# Reworking a nanobody against pyridoxamine 5'-phosphate oxidase

Target, a Microbacteriaceae pyridoxamine 5'-phosphate oxidase: MRHGWITTLRRDGSPRTSRVWFVESGGGIWLATAEANRKVADIRRDARSTFAIEGCHGAQAMTASIEPIDSELGVLASFKRDYDGWDAADSAVDGPRVLIRLTPASHVSL

Starting nanobody (VHH, 122 residues): EVQLQASGGGFVQPGGSLRLSCAASGSLSRLNMVGWFRQAPGKEREFVSAISTRSSGISYYADSVKGRFTISRDNSKNTVYLQMNSLRAEDTATYYCAPITHSDDADDVPYWGQGTQVTVSS

Structure prediction before any mutation:
């Protein structure tokens, strides 16, 4: 199981940093989280983000977007494969979930 | 919803050991993972360790406790344990156990039970 660090922006512009589960798919990084979580509200307000894969160097500037939990069935399958059979869409404990899609920011050197 | 109750805290000298218990009110298999978190006075609640409640029993640790703490479970008792060895003053905190649903960030924990105090002092 791998971890990464997402940074989103609070209303006052200060960083919120979270250690998260993630998968890579289609050139992007994907997280699943409860829609009620504060990082979702941050992203809806301001799409600027960073992501750092644990054990790798440096955070990368990213653009974050909120996607419906069922918009990418391959992402859900990847979570099940990589996270001990985890059902990323399961809402029983923490309510409805969404996907966060992270893509490199448009000005980031590749 | 499965309630999680931490217990087993106490006072211990540096280098000592304690074993914490996390008792579930129902079947652990209804959860994905159970995690231990801790909060020292004036600090944010931080991740310590997690264990899968599934057959694989996959577990992992924060770097600060790796090699000193061991998480385990007993599904027949619906209980998760944290064996804490080589305790240090910086391990002093209130310890909580909680469900981990999609991340090990304390802000993503859906609900908290009462914690148990661990105090490491000479």
């Amino acid at each position: 199981m791998r971890h990464g660090w997402i940074t989103t922006l609070r209303r006052d512009g200060s960083p919120r940093t979270s250690r998260v589960w993630f998968v890579e798919s289609g050139g992007g990084i994907w997280l699943a989280t409860a829609e009620a979580n504060r990082k979702v509200a941050d992203i809806r307000r301001d799409a600027r983000s960073t992501f750092a894969i644990e054990g790798c160097h440096g955070a990368q500037a990213m653009t974050a977007s909120i996607e419906p939990i069922d918009s990418e069935l391959g992402v859900l399958a990847s979570f099940k494969r990589d996270y001990d059979g985890w059902d990323a869409a399961d809402s029983a404990v923490d309510g409805p979930r969404v996907l966060i899609r992270l893509t490199p920011a448009s000005h980031v050197s590749l | 919803e499965v309630q999680l109750q931490a217990s087993g805290g106490g006072f211990v000298q540096p280098g000592g050991s304690l074993r914490l218990s996390c008792a579930a009110s129902g079947s652990l298999s209804r959860l994905n993972m159970v995690g231990w978190f801790r909060q020292a006075p004036g600090k944010e609640r931080e991740f310590v360790s997690a264990i899968s409640t599934r057959s694989s029993g996959i577990s992992y640790y924060a770097d600060s406790v790796k090699g000193r703490f061991t998480i385990s479970r007993d599904n027949s008792k619906n209980t998760v344990y944290l064996q804490m060895n080589s305790l240090r003053a910086e391990d002093t905190a209130t310890y909580y156990c909680a469900p981990i649903t999609h991340s090990d960030d304390a802000d993503d924990v859906p609900y908290w039970g009462q914690g148990t105090q661990v105090t490491v002092s000479s």

The site on the target included a strand running through Ser18, Arg19 and Val20 into the loop residue Trp21, a polar patch of Thr33, Asn37 and Lys39, and loop residues including Asp84, Trp86, Val93 and Asp94. At the start, the nanobody's CDR1 lay against target Met1, Trp21 and Trp86, CDR2 faced Asp84, and CDR3 stretched from the strand to Asp94.

All the structures here were predicted and their interfaces assessed by computation, so neither contacts nor outcomes were measured. Numbering is sequential along each chain and follows no antibody scheme. Each design was built on, and compared with, the best one so far, called the parent sequence.

## 1. N32F+D108N

Predicted affinity after N32F+D108N stood above that of the starting nanobody. In CDR1, Asn32 had touched only target Trp86, whereas the larger Phe32 also reached Trp21 and Asp84. In CDR3, Asn108 kept the hydrogen bond to target Asn37 and swapped the salt bridge with Lys39 for a hydrogen bond. An aromatic ring plausibly suited the tryptophans, but neither change can take sole credit. Both were carried forward.

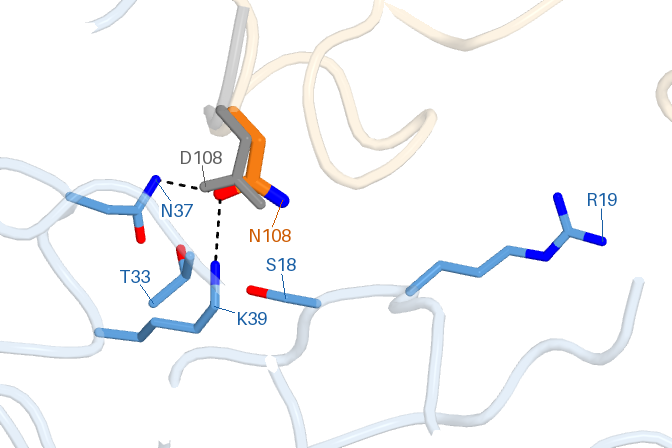
D108N beside target Ser18, Asn37 and Lys39, with the old side chain in gray, the new one in orange and target residues in blue. Each close-up shows one of several predicted models, with close polar atoms joined by dashes; the text follows the consensus of the predictions, so the two can differ.

## 2. D104T

D104T improved modelled target engagement relative to the parent sequence. Binder Asp104 had made a salt bridge with target Arg19 and a hydrogen bond to His3. Thr104 gave those up, but hydrogen-bonded to Arg19 and also paired with it backbone to backbone. A good fit along the strand may have been worth more than the charge pair. The change was kept.

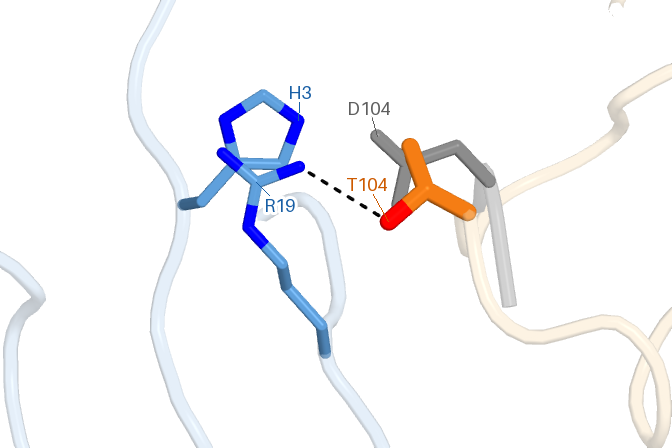
D104T with target His3 and Arg19.

## 3. H102F

With H102F, the binder was predicted to grip the target less well than the parent sequence. Binder His102 had hydrogen-bonded to target Thr33 and Lys39. Phe102 kept the backbone pairing with target Trp21 and rested against Val20, Leu31, Thr33, Asn37 and Lys39, but its ring cannot form those hydrogen bonds. The extra packing apparently did not compensate in this polar patch, and His102 stayed.

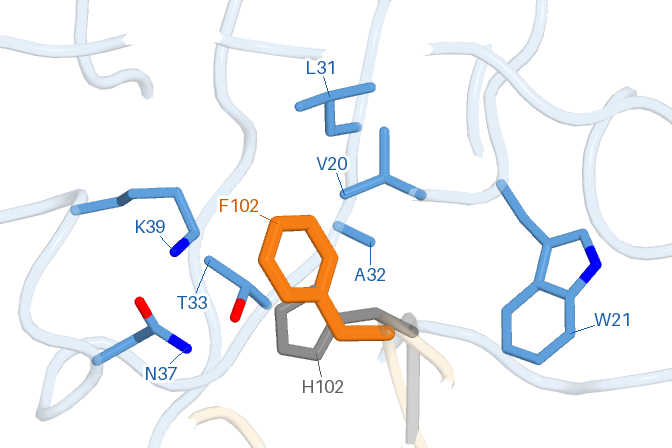
H102F among target Val20, Trp21, Leu31, Thr33, Asn37 and Lys39.

## 4. R54L+I58H

Introducing R54L+I58H sharply lowered predicted binding. In CDR2, Leu54 lay against target Asp84, as Arg54 had, and added Gly85. Binder Ile58 had contacted target Met1 and Asp84, while His58 only grazed Asp84. Losing either the isoleucine's packing or a positive charge near the aspartate could have been responsible. Neither change was kept.

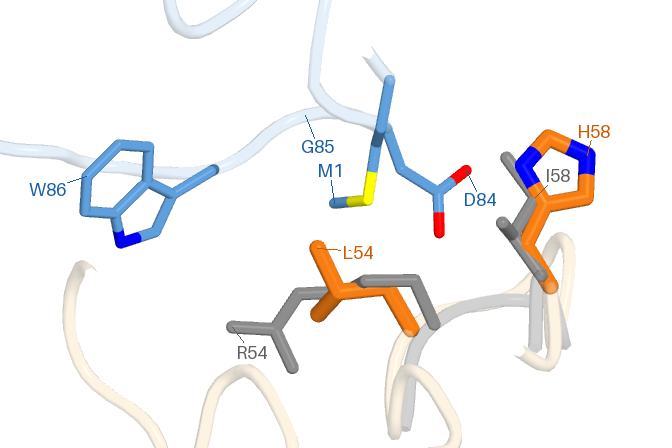
R54L+I58H with target Met1, Asp84, Gly85 and Trp86.

## 5. S103L

The binder bearing S103L fell far short of the parent sequence in the predictions. Binder Ser103 had hydrogen-bonded to the backbone of target Arg19. Leucine, with no hydroxyl, made only glancing contact with Arg19 and Trp21, and neighbouring binder His102 lost its backbone pairing with target Trp21. The bulkier residue probably disturbed how CDR3 lay along the strand, and it was dropped.

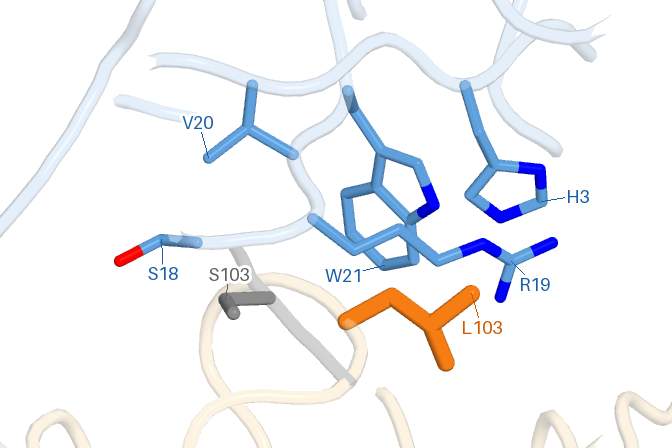
S103L beside target Ser18, Arg19, Val20 and Trp21.

## 6. F32Y+N108G

As for the F32Y+N108G variant, it was predicted to bind more weakly than the parent sequence. Binder Tyr32 kept both target tryptophans and hydrogen-bonded to the Tyr83 backbone, but lost the phenylalanine's packing against Met1, Tyr83 and Asp84. Binder Gly108 shed the asparagine's hydrogen bonds to target Ser18, Asn37 and Lys39. Either loss could explain the result, and the pair was discarded.

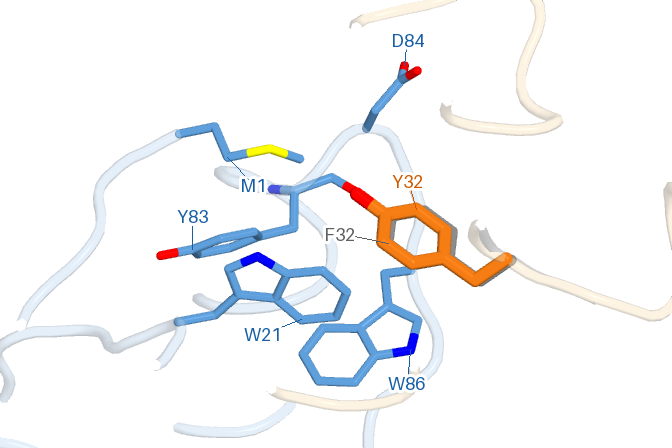
F32Y with target Met1, Trp21, Tyr83, Asp84 and Trp86.

## 7. S56G

Computed affinity after S56G rose above that of the parent sequence. Binder Ser56 had hydrogen-bonded to target Asp84, and Gly56 did so through its backbone. The backbones of binder Gly57 and Ile58 joined in, and Ser52 settled against the same aspartate. Glycine allows conformations that other residues disfavor, which likely let CDR2 curl around Asp84. S56G joined N32F, D104T and D108N in the parent sequence.

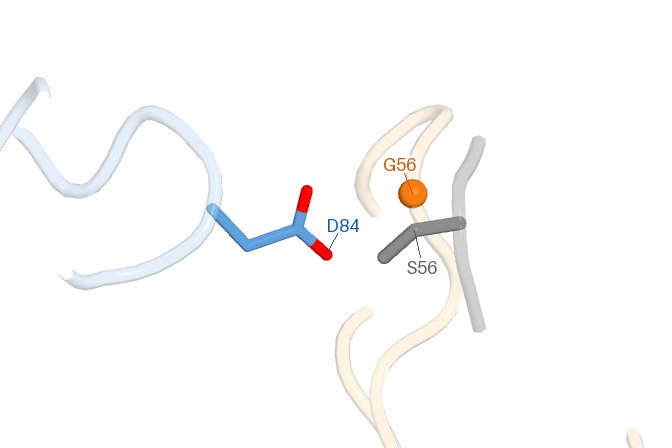
S56G next to target Asp84.

## 8. F32A

The modelled effect of F32A was a large drop in target engagement. Binder Phe32 had spanned target Trp21, Tyr83, Asp84 and Trp86, whereas the alanine methyl reached only Trp86. Some CDR2 contacts with target Asp84 also went. As a lone change, this suggested that the ring filled an important space among the target's aromatics. Phe32 stayed.

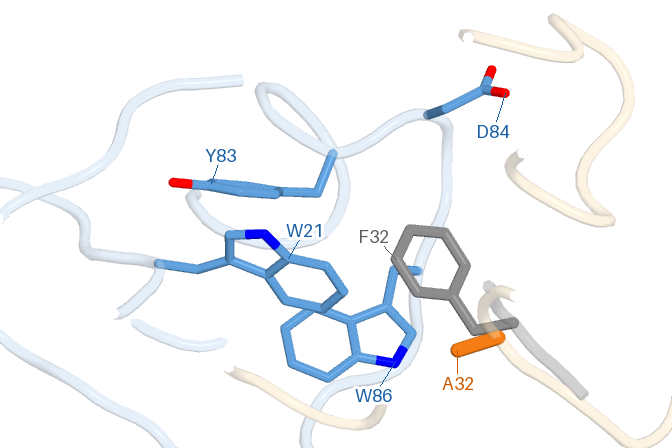
F32A with target Trp21, Tyr83, Asp84 and Trp86.

## 9. H102E+T104Y

With H102E+T104Y, the predicted grip was much weaker than that of the parent sequence. Binder Glu102 turned the histidine's hydrogen bond with target Lys39 into a salt bridge, but put its negative charge near Asp94. Binder Tyr104 leaned on target His3, Arg19 and Trp21 in place of the threonine's hydrogen bonds to Arg19. Charge repulsion and lost strand pairing were both plausible causes, and neither change was retained.

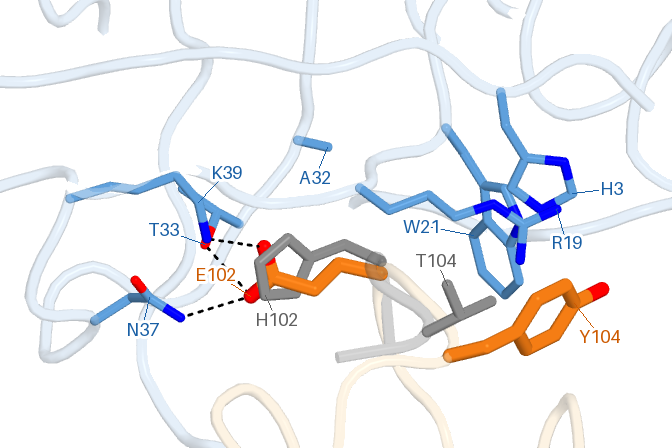
H102E+T104Y with target His3, Arg19, Trp21, Thr33, Asn37 and Lys39.

## 10. P99E

Introducing P99E greatly lowered computed binding. Binder Pro99 and Glu99 both touched target Val93, so the direct contact did not explain it. Further away, binder Tyr60 lost its hydrogen bonds to target His3 and Trp21, although CDR3 gained contacts with Trp86 and Asp94. Proline's rigidity may have helped shape the base of CDR3, and it was left in place.

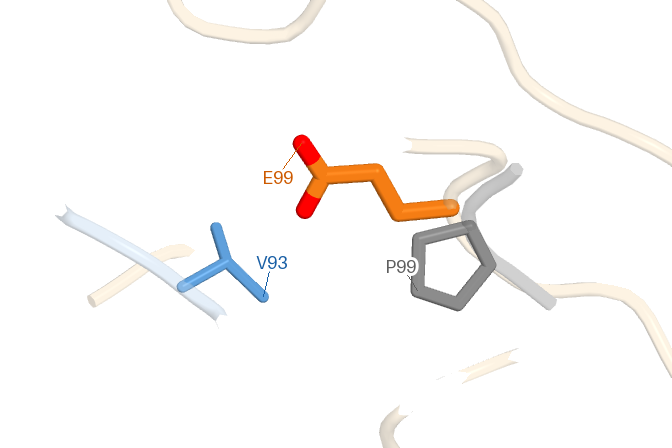
P99E beside target Val93.

## 11. G56Q+D105F

The binder bearing G56Q+D105F was predicted to underperform the parent sequence by a wide margin. Binder Gln56 touched target Asp84 without the glycine's backbone hydrogen bond. Binder Phe105 spread over target Trp5, Ser18 and Arg19, but the aspartate's hydrogen bond to the Arg19 backbone vanished, as did the backbone pairing of binder Thr104. Trading hydrogen bonds for bulk seemed costly, though the cost could not be assigned to one position. Both changes were dropped.

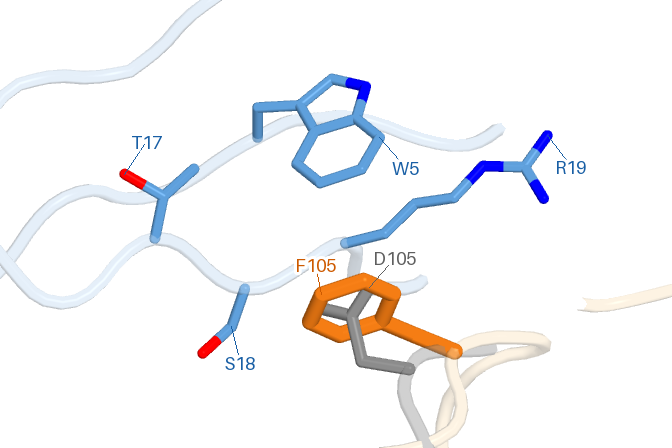
D105F with target Trp5, Thr17, Ser18 and Arg19.

## 12. G57V+I58T

The G57V+I58T variant came out as a far weaker predicted binder than the parent sequence. Binder Gly57 and Ile58 had both made backbone hydrogen bonds to target Asp84. Val57 found no consistent contact, and Thr58 touched only target Met1. A branched residue replacing glycine may have distorted the turn, although the lost isoleucine could matter as much. The parent sequence stood.

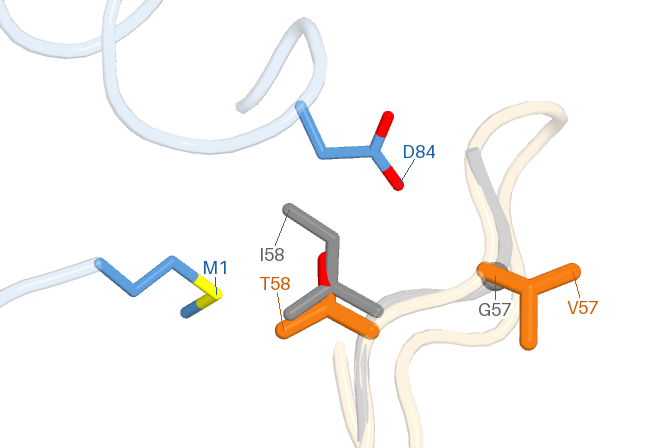
G57V+I58T with target Met1 and Asp84.

## 13. I100Y+T104D

Predicted affinity after I100Y+T104D stood far below that of the parent sequence. Binder Tyr100 lay against target Trp21, as the isoleucine had, while binder Asp104 kept the backbone pairing with target Arg19 and formed a salt bridge with it. Those contacts offered no obvious explanation, though CDR1 and CDR2 both lost some packing. Design 2 had already favored threonine over aspartate, but the tyrosine's share remained unknown. Neither change was kept.

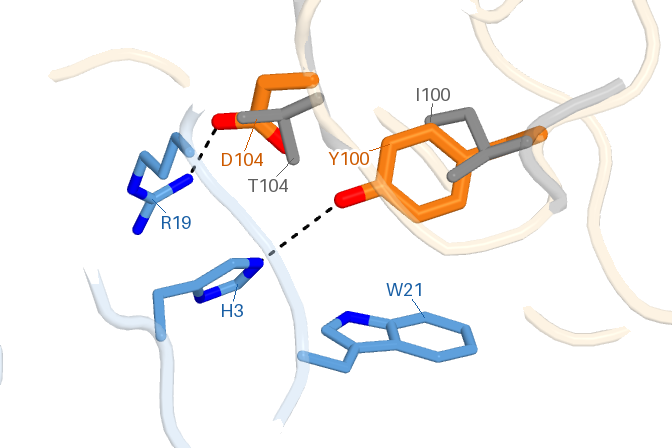
I100Y+T104D with target His3, Arg19 and Trp21.

## 14. H102E

On its own, H102E strongly reduced modelled engagement. Binder Glu102 preserved the histidine's bonds to target Trp21 and Thr33, added one to Asn37 and formed a salt bridge with Lys39. However, binder Thr104 lost its backbone pairing with target Arg19, and binder Asp105 came away from Ser18. Stripping water from a carboxylate, or shifting the loop, may have cost more than the new bonds returned. The change was rejected.

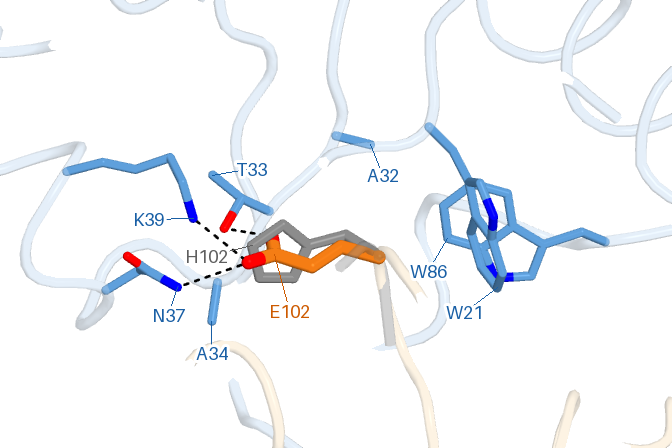
H102E among target Trp21, Thr33, Asn37, Lys39 and Trp86.

## 15. T101Y

With T101Y, the binder was expected to hold the target far less well than the parent sequence. Binder Thr101 had nestled against target Val93 and Asp94, hydrogen-bonding to Asp94 and, through its backbone, to Arg97. The tyrosine could not be placed reliably, so its contacts were unknown. It may simply have been too large, and Thr101 stayed.

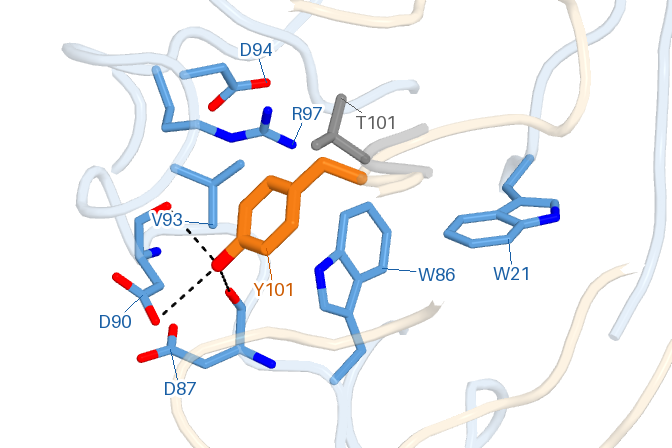
T101Y with target Trp86, Val93, Asp94 and Arg97.

## 16. S103N

Introducing S103N cut predicted binding steeply. Binder Asn103 kept the serine's hydrogen bond to the target Arg19 backbone and added some packing there. Contacts shifted elsewhere, with binder Tyr60 losing its bond to target Trp21 and binder Thr101 its bond to Arg97. Since leucine had also fared poorly, small size seemed to matter here, and polarity alone was not enough. Ser103 was retained.

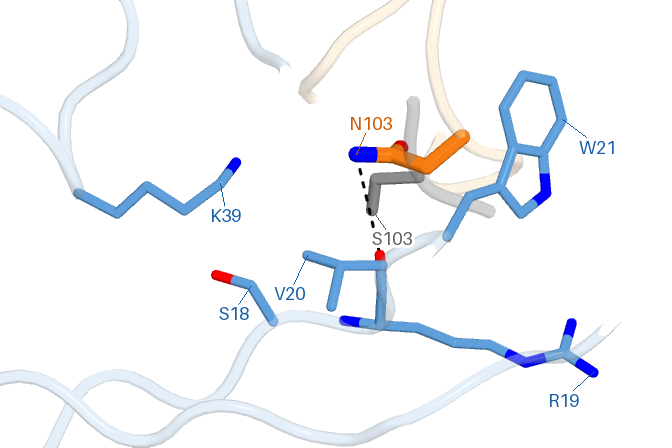
S103N beside target Ser18, Arg19, Val20, Trp21 and Lys39.

## 17. S55N

The binder bearing S55N performed about like the parent sequence in the predictions. At binder position 55, serine and asparagine alike only brushed target Asp84, so there was probably little to gain or lose. The change was not carried forward.

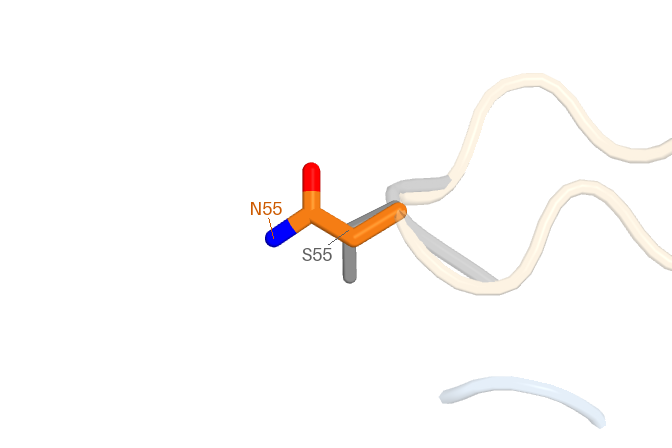
S55N, with no target residue near enough to be drawn.

## 18. S52Y+T104P

For the S52Y+T104P variant, the prediction was much weaker binding than for the parent sequence. Binder Tyr52 contacted and hydrogen-bonded to target Asp84, as the serine had. Binder Pro104 touched target Trp21 but lost the threonine's bonds to Arg19, consistent with proline having neither a backbone NH nor a hydroxyl. Binder Phe32 also slipped off target Tyr83 and Asp84, so crowding by the tyrosine may have contributed. Both changes were discarded.

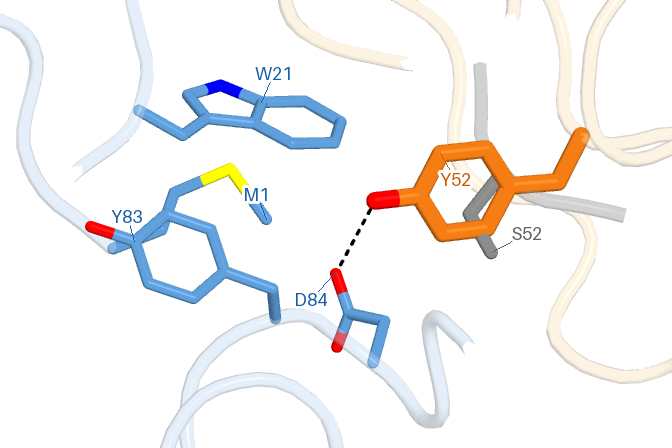
S52Y with target Met1, Trp21, Tyr83 and Asp84.

## 19. F32M

Computed affinity after F32M fell far below that of the parent sequence. Like alanine before it, binder Met32 retained target Trp86 but lost the phenylalanine's contacts with Trp21, Tyr83 and Asp84. A flexible hydrophobic chain apparently could not stand in for a flat ring, and Phe32 remained.

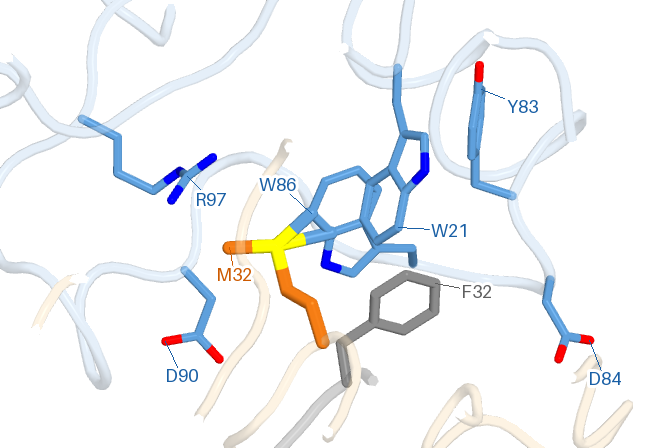
F32M with target Trp21, Tyr83, Asp84 and Trp86.

## The final design and what this target wants

The best overall was design 7, carrying N32F+S56G+D104T+D108N. It was predicted to bind far better than the starting nanobody, and its interface was modelled with confidence.

Final sequence: EVQLQASGGGFVQPGGSLRLSCAASGSLSRLFMVGWFRQAPGKEREFVSAISTRSGGISYYADSVKGRFTISRDNSKNTVYLQMNSLRAEDTATYYCAPITHSTDADNVPYWGQGTQVTVSS

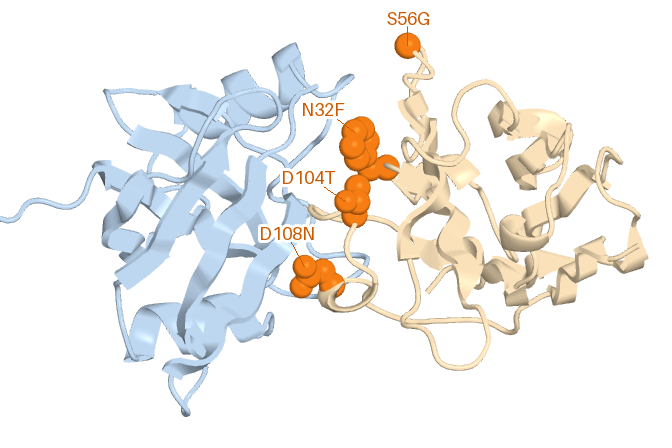
The whole final complex, with the target in pale blue, the binder in pale orange and the side chains that differ from the start as orange spheres.

In CDR1, the predictions favored phenylalanine at position 32, lying across target Trp21, Tyr83, Asp84 and Trp86. Alanine and methionine were much poorer, while tyrosine was tried only within a losing pair.

In CDR2, they favored a compact turn around target Asp84, with binder Ser52 and the backbones of Gly56, Gly57 and Ile58 supplying hydrogen bonds. Glycine at 56 helped on its own, whereas the case for keeping Ser52, Arg54, Gly57 and Ile58 rested on paired changes. Position 55 tolerated asparagine.

In CDR3, they favored Pro99 and Thr101 by target Val93 and Asp94, followed by histidine at 102 to hydrogen-bond with target Thr33 and Lys39. Along the strand, they favored a small serine at 103 and threonine at 104, both bonded to the backbone of target Arg19. Binder Asp105 and Asn108 extended this polar network, though neither was tested alone.

The things to avoid were extra bulk at binder positions 101 and 103, glutamate at 99 or 102, and a purely hydrophobic ring at 102. Salt bridges to target Arg19 or Lys39 were no guarantee of better predicted binding. Overall, the predictions favored a well-placed ring among the target's aromatics, with small residues that let the loops make close backbone hydrogen bonds.